The target is an NADH:ubiquinone oxidoreductase 30 kDa subunit domain-containing protein from Chloroflexota.

Target sequence: MTERPTDNQKLDESIVDLTAGKPSETAVDGLNPKGQEFSKIMDRALAGYKVTSGGRGDMPSVLIQKDDLTAIAGMCKKDLGMDMLHCLFAVDYEDYLEINYVLFSIQNDQKLLLKIHLPAEKPRVSTLEHLWISANWYERETRDLFGVEFDGSSDLSPLLLFDGFEGNPGLRSFPLHDYEEW

Starting minibinder sequence: NYKFYSLGDLLDLISMAKNKEEVKKVIEEAKDPIREKYSKERIEKGIETFLRISGDEEKAQEMAKILLN

Predicted complex (target, then binder):
């Protein structure tokens, strides 16, 4: 987990391991039996998409193409009963941003991490607010912190920053120098 | 028993609630954690977002009543 401030900073420690900062980001063998069973379901559901599978514990992860996000997220909600977007967070890898969507199905007791990569220059992706109302909330936080544009969003007003604030304090390129001169 | 401690979780759960009793129950269960974690202003913005996207005035009013006093 990055230490970037968001309303999602209160995520419990079970989610922190999702982005553990490893040199290798693909590790399918981290899943327990429950996660492995759900991973097989996801493999079938994602047949025909270009994906990279991984995950830890009971939460499979899949890295997908950003142009497939809306279709895959829609299938997750409508066909797999994933009715809650528990959190959305970005990781700044300098050359690209990784956007992480944590989906829950309470009824099926299933968890999924969807990942996309966006170019560092002019990062943008479709909004998911039509699937989960909370997506608008999290997307506005992510835009405030990382400068990601969410196409089709009905409300882009800042959540964490005041109007007119310049820059995106979640990015590594944001000048933190002024705060450390003390 | 999973407890939902984020405002986003509450918004998604309320959008799925089928009747007035379920709405009130979910909000009451989330009330203390939400009010402890979020400022009144942030709660108001979340309710506004819910209303704008869902159009559900009754649910938005119930959230405001319980979460904002």
């Amino acid at each position: 987990m990055t230490e970037r401030p968001t309303d999602n900073q209160k995520l419990d420690e079970s989610i922190v391991d999702l982005t553990a900062g490893k040199p290798s980001e693909t590790a399918v063998d981290g899943l327990n039996p429950k996660g492995q069973e759900f991973s097989k379901i996801m493999d079938r559901a994602l047949a025909g998409y270009k994906v990279t599978s991984g995950g830890r514990g009971d939460m499979p992860s899949v890295l997908i193409q950003k142009d497939d996000l809306t279709a895959i997220a829609g299938m997750c909600k409508k066909d797999l009963g994933m009715d809650m977007l528990h959190c959305l967070f970005a990781v700044d890898y300098e050359d690209y941003l990784e956007i992480n969507y944590v989906l829950f199905s309470i009824q099926n007791d299933q968890k999924l991490l969807l990942k996309i990569h966006l170019p560092a220059e002019k990062p943008r992706v479709s909004t998911l607010e039509h699937l989960w109302i909370s997506a608008n909330w999290y997307e506005r936080e992510t835009r405030d912190l990382f400068g990601v544009e969410f196409d089709g969003s009905s409300d882009l007003s800042p959540l964490l920053l005041f109007d007119g604030f310049e820059g995106n304090p979640g990015l590594r390129s944001f000048p933190l120098h002024d705060y450390e001169e003390w | 028993n999973y407890k939902f401690y984020s405002l986003g979780d509450l918004l998604d759960l309320i959008s799925m609630a089928k009747n007035k009793e379920e709405v009130k129950k979910v909000i009451e269960e989330a009330k203390d954690p939400i009010r402890e974690k979020y400022s009144k202003e942030r709660i108001e913005k979340g309710i506004e977002t819910f209303l704008r996207i869902s159009g559900d005035e009754e649910k938005a009013q119930e959230m405001a009543k319980i979460l904002l006093n």

Every structure and outcome described here is a computational prediction, not a laboratory measurement.

## Variant 1: K37I

Introducing K37I into the binder leaves its predicted affinity about the same. Lys37, in the binder's second helix, only grazes target Lys10, and isoleucine finds no lasting partner. The binder settles somewhat differently, but so marginal a contact appears dispensable. The starting design remains the baseline.

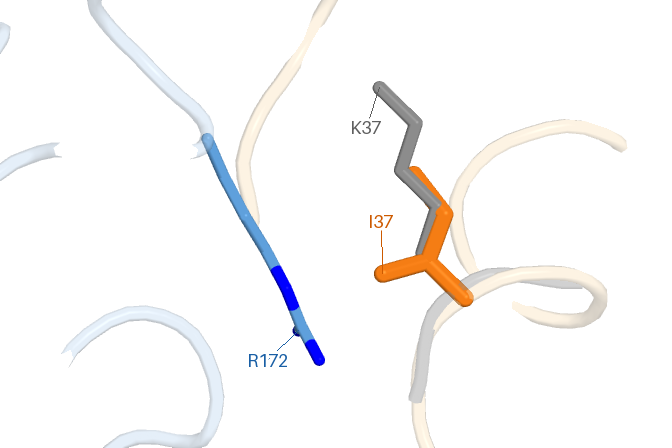
K37I near target Arg172, with the old binder overlaid on the new pose, the old side chain in gray, the new one in orange and target residues in blue. Dashes in these pictures mark polar contacts in a single prediction; the discussion ignores those that don't recur across predictions.

## Variant 2: M16L

With M16L, the binder is predicted to rank alongside the baseline. Methionine and leucine at this first-helix position both rest against target Asp83, suggesting that either nonpolar side chain can supply the contact. Met16 is retained.

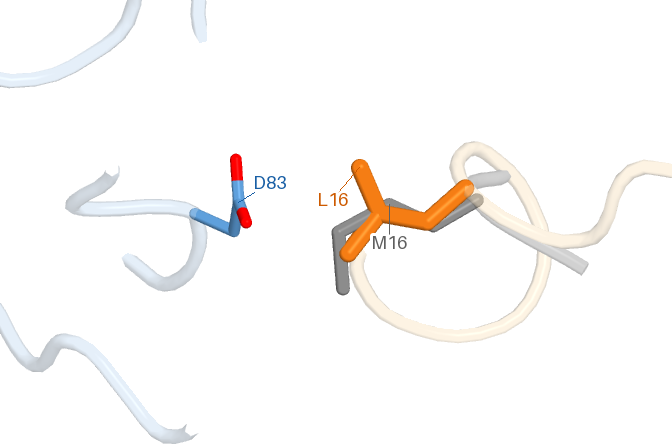
M16L beside target Asp83.

## Variant 3: R42M

The R42M variant is predicted to bind more strongly. Arg42, in the binder's third helix, lies against target Trp137, and methionine preserves that contact without the charge. A flexible, nonpolar side chain plausibly suits the indole ring and its surroundings better. Binder Arg52 also gains a hydrogen bond to target Ser154, so part of the benefit may be indirect. R42M enters the baseline.

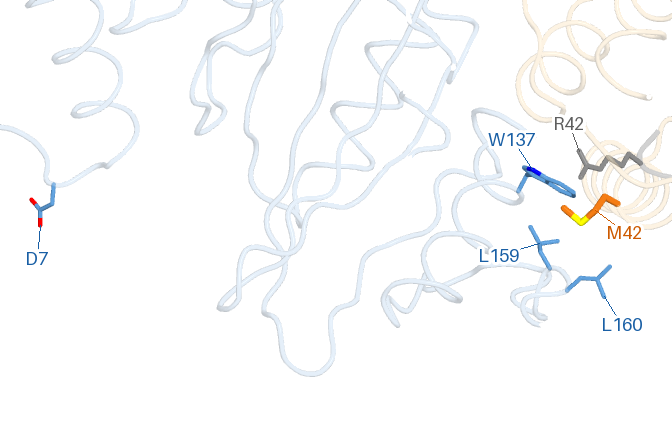
R42M with target Asp7, Trp137, Leu159 and Leu160.

## Variant 4: K37I on the R42M background

If K37I is engineered into this new baseline, the target is expected to find it an essentially unchanged partner. Neither lysine nor isoleucine engages the target consistently from position 37. A contact appears between binder Tyr2 and target Met84 without evident benefit, and the mutation is set aside.

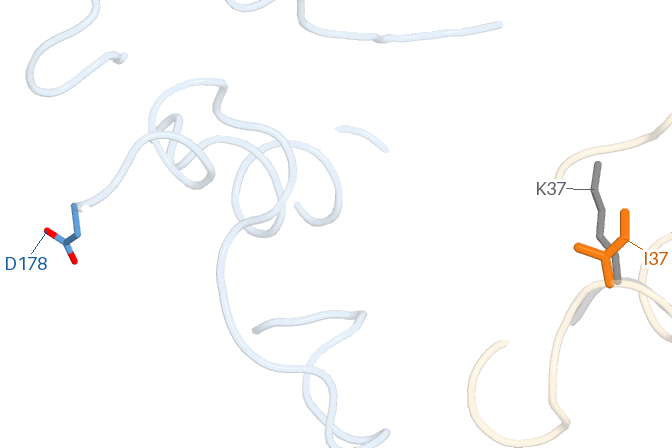
K37I with target Asp178.

## Variant 5: L7D

Introducing L7D sharply lowers the binder's predicted affinity. Leu7, in its first helix, presents a hydrocarbon surface to target Trp137, whereas aspartate forms a hydrogen bond with that residue. Binder Ser6 gains a hydrogen bond to the backbone of target His86, the backbone of binder Gly8 gains one to target Tyr138, and binder Leu11 reaches Trp137. Binder Arg52, meanwhile, loses its bond to target Ser154. The new bonds probably cannot repay the cost of stripping water from a carboxylate and giving up leucine's packing. Leu7 stays in the baseline.

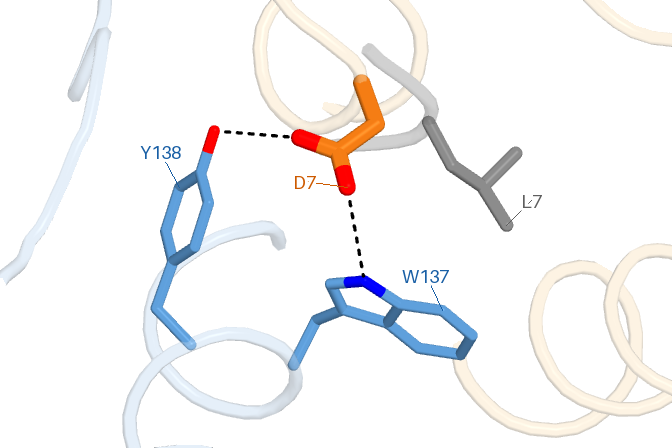
L7D beside target Trp137 and Tyr138.

## Variant 6: E48L

With E48L, the binder ranks below the baseline in predicted binding. Glu48, in the third helix, sits near the similarly charged target Asp155. Leucine removes that apparent repulsion but makes no stable contact, and binder Arg52 loses its hydrogen bond to target Ser154. Glu48 may help position Arg52, one helical turn away, and it is kept.

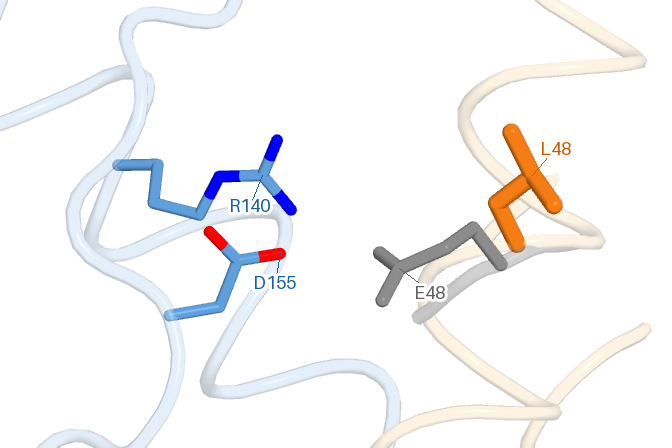
E48L with target Arg140 and Asp155.

## Variant 7: I53L

The I53L variant is expected to bind less strongly. Both side chains reach from the third helix to target Glu129, Ile133 and Asn136, so the contacts alone do not explain the decline. Isoleucine's shape may simply fit this surface better, and the baseline is unchanged.

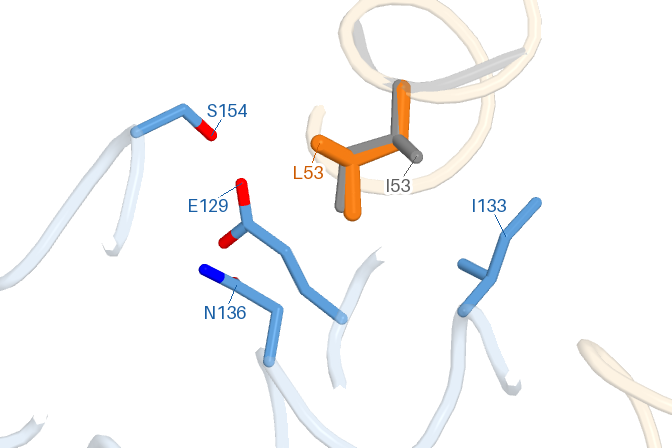
I53L with target Glu129, Ile133, Asn136 and Ser154, the old binder overlaid on the new pose.

## Variant 8: F4D

Engineering F4D into the binder is predicted to make it a much looser partner. Position 4 lies in the binder's N-terminal loop, where neither residue maintains contact with the target. Nevertheless, binder Asp12 loses its packing against target Met84, and binder Arg52 its hydrogen bond to target Ser154. Phenylalanine may support the binder's own fold, or the added charge may unsettle the loop. Phe4 is retained.

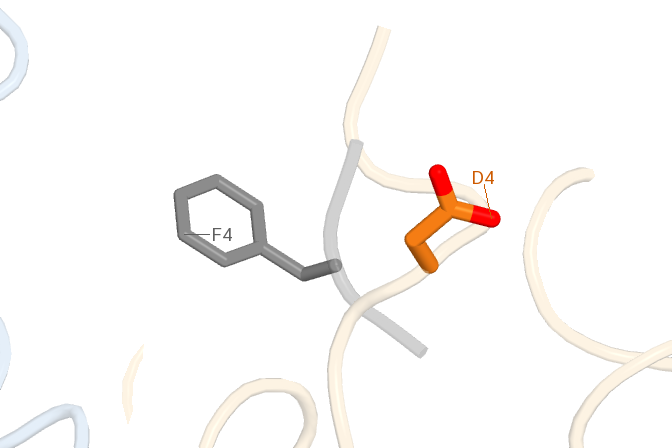
F4D with the old binder overlaid on the new pose and no target residue near enough to draw.

## Variant 9: I53V

Introducing I53V lowers the binder's computed affinity. Valine still meets target Glu129, Ile133 and Asn136, although binder Arg52 no longer bonds to target Ser154. Valine preserves isoleucine's branching and leucine its size, yet both fall short, which suggests that the site favors the two properties together. Ile53 stays.

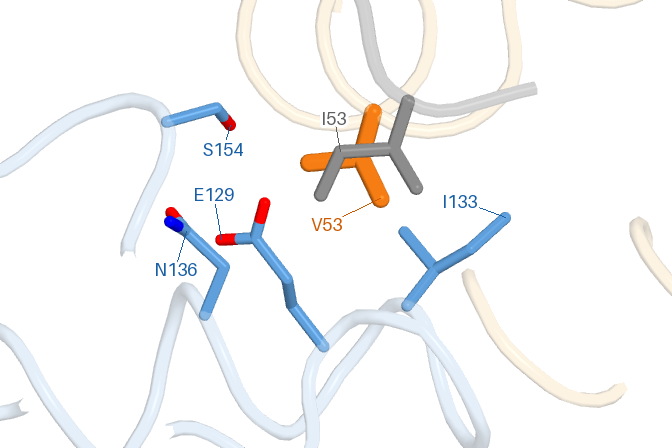
I53V with target Glu129, Ile133, Asn136 and Ser154.

## Variant 10: G46Q

With G46Q, the binder is predicted to rank far below the baseline. Gly46, in the third helix, only brushes target Trp137, and glutamine makes fuller contact with it. However, binder Leu11 loses its packing against target Ile133, as does binder Asp12 against target Ser134. Glycine probably leaves room for the tryptophan, whereas a long side chain keeps the first helix from seating fully. The mutation is discarded.

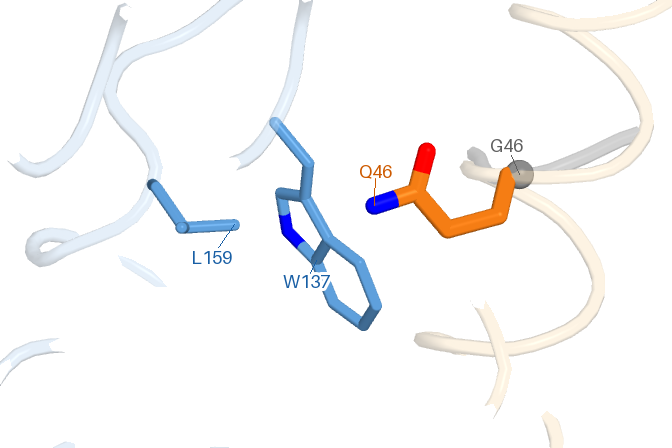
G46Q beside target Trp137 and Leu159.

## Variant 11: L13S

The L13S variant is modelled as binding less strongly. Leu13, in the first helix, lies against target Met84, which the small, polar serine scarcely reaches. The loss of hydrophobic contact is a likely cause, though the hydrogen bond from binder Arg52 to target Ser154 also disappears. The baseline keeps Leu13.

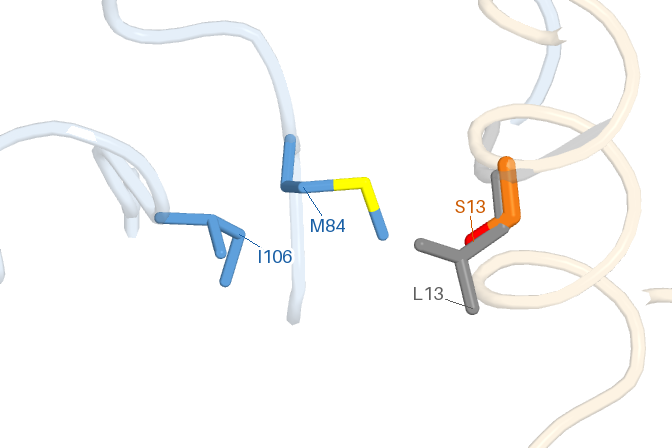
L13S with target Met84 and Ile106.

## Variant 12: K45V

If K45V is built into the binder, the target is expected to find it a far looser partner. Lys45, in the third helix, lies along target Trp137 and Leu159. Valine keeps Trp137 but exchanges Leu159 for target Phe162, and the binder moves on the target. Binder Arg52 loses both its hydrogen bond to target Ser154 and its packing against target Asp155. A short, branched residue seems unable to support the original arrangement, and Lys45 is retained.

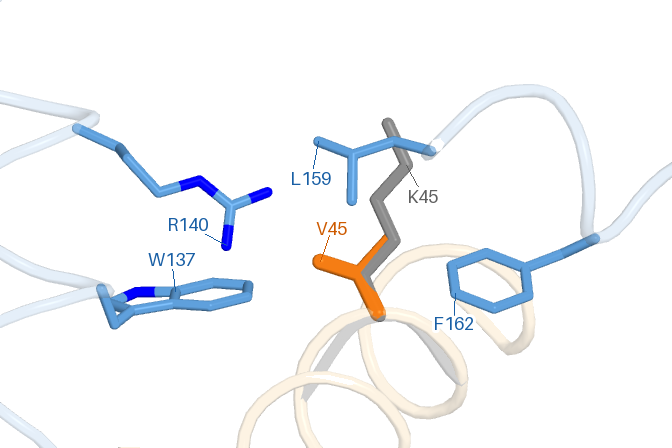
K45V with target Trp137, Arg140, Leu159 and Phe162, the old binder overlaid on the new pose.

## Variant 13: K45Q

Introducing K45Q greatly reduces predicted affinity. Glutamine holds on to target Leu159 but not Trp137. Binder Asp12 also loses its packing against target Ser134, and binder Arg52 its bond to target Ser154. Since valine and glutamine are both neutral and shorter than lysine, its reach, its charge or both may matter. The baseline is unchanged.

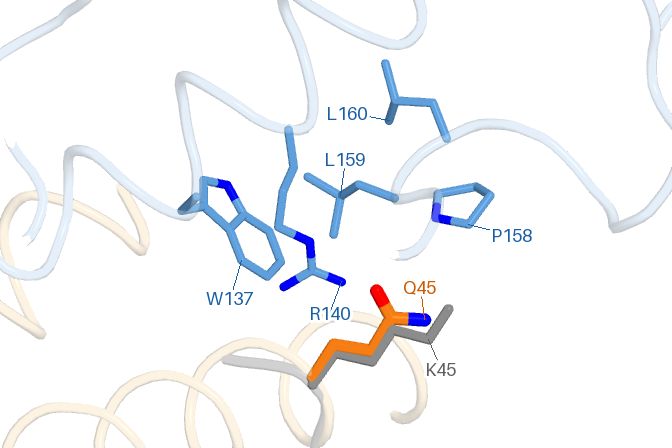
K45Q with target Trp137, Arg140, Pro158, Leu159 and Leu160.

## Variant 14: L7F

With L7F, the binder ranks above the baseline in predicted binding. Phenylalanine preserves leucine's contact with target Trp137 while offering a broader, aromatic face. Binder Leu11 now also meets target Ser134 and Trp137, and binder Arg52 gains a hydrogen bond to target Asn136, although binder Lys45 parts from Trp137. Taken with L7D, this suggests that position 7 benefits from nonpolar surface against the tryptophan. L7F joins R42M in the baseline.

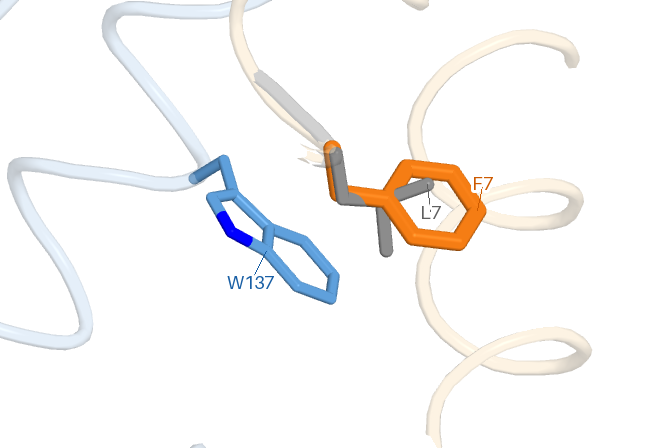
L7F beside target Trp137.

## Variant 15: S54G

The S54G variant is predicted to bind much less strongly. Ser54, in the third helix, has only a glancing contact with target Ile133, and glycine has none that persists. Binder Leu11 also loses its new contacts with target Ser134 and Trp137. The direct loss seems too small for the effect, so glycine may act by loosening the helix. Ser54 is kept.

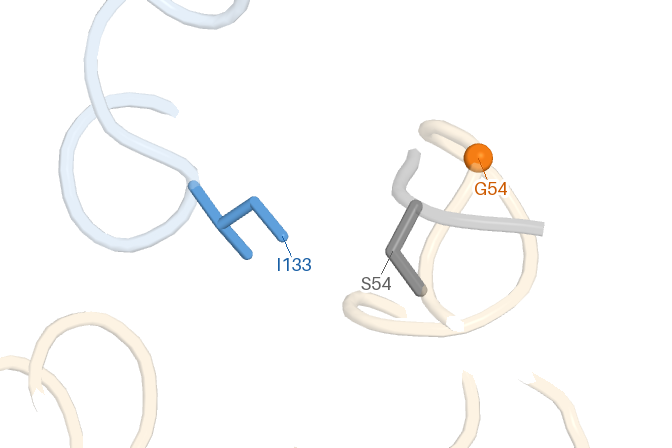
S54G beside target Ile133.

## The resulting design and the target's preferences

The best design overall carries R42M and L7F. It ranks far above the starting design in predicted binding, and its interface is modelled with confidence.

Final sequence: NYKFYSFGDLLDLISMAKNKEEVKKVIEEAKDPIREKYSKEMIEKGIETFLRISGDEEKAQEMAKILLN

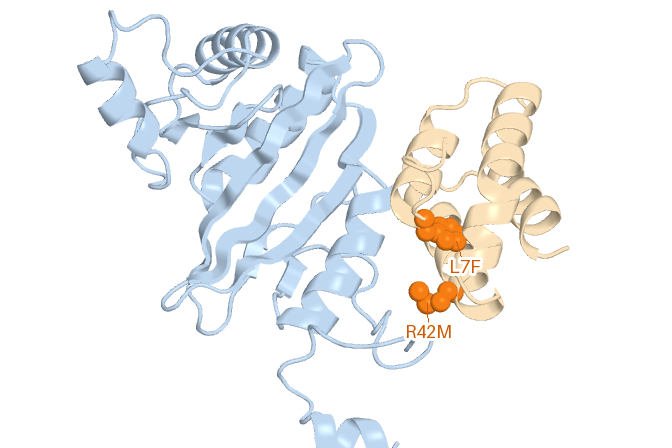
The final complex, with the target in pale blue, the binder in pale orange and the side chains introduced by L7F and R42M as orange spheres.

The predictions favor a binder that surrounds target Trp137 with nonpolar surface without crowding it: an aromatic ring at binder position 7, leucine at 11, methionine at 42 and glycine at 46. Nonpolar contact continues from binder Leu13 to target Met84, and from binder Leu11, Phe50 and Ile53 to target Ile133. At position 53, isoleucine is preferred to both leucine and valine.

Polar residues complete the modelled interface. Binder Asp12 forms hydrogen bonds with target Ser134 and the backbone of target Leu85, Ile133 and Ser134. Binder Ser6, Asp9 and Thr49 bond to target Tyr138, His86 and Arg140, respectively. Binder Arg52 forms a salt bridge with target Asp155 and hydrogen bonds with target Asn136 and Ser154, the last of which disappears in many, though not all, of the lower-ranked variants. No variant alters these polar binder residues or Phe50, so their importance is inferred from the structures.

The predictions disfavor aspartate at binder positions 4 and 7, serine at 13, glutamine at 46 and glycine at 54. They also favor keeping binder Lys45 and Glu48, even though each lies near a like charge on the target. Binder positions 16 and 37 tolerate the mutations tried, but Phe4 and Ser54 suggest that a residue with little or no target contact can still be worth preserving.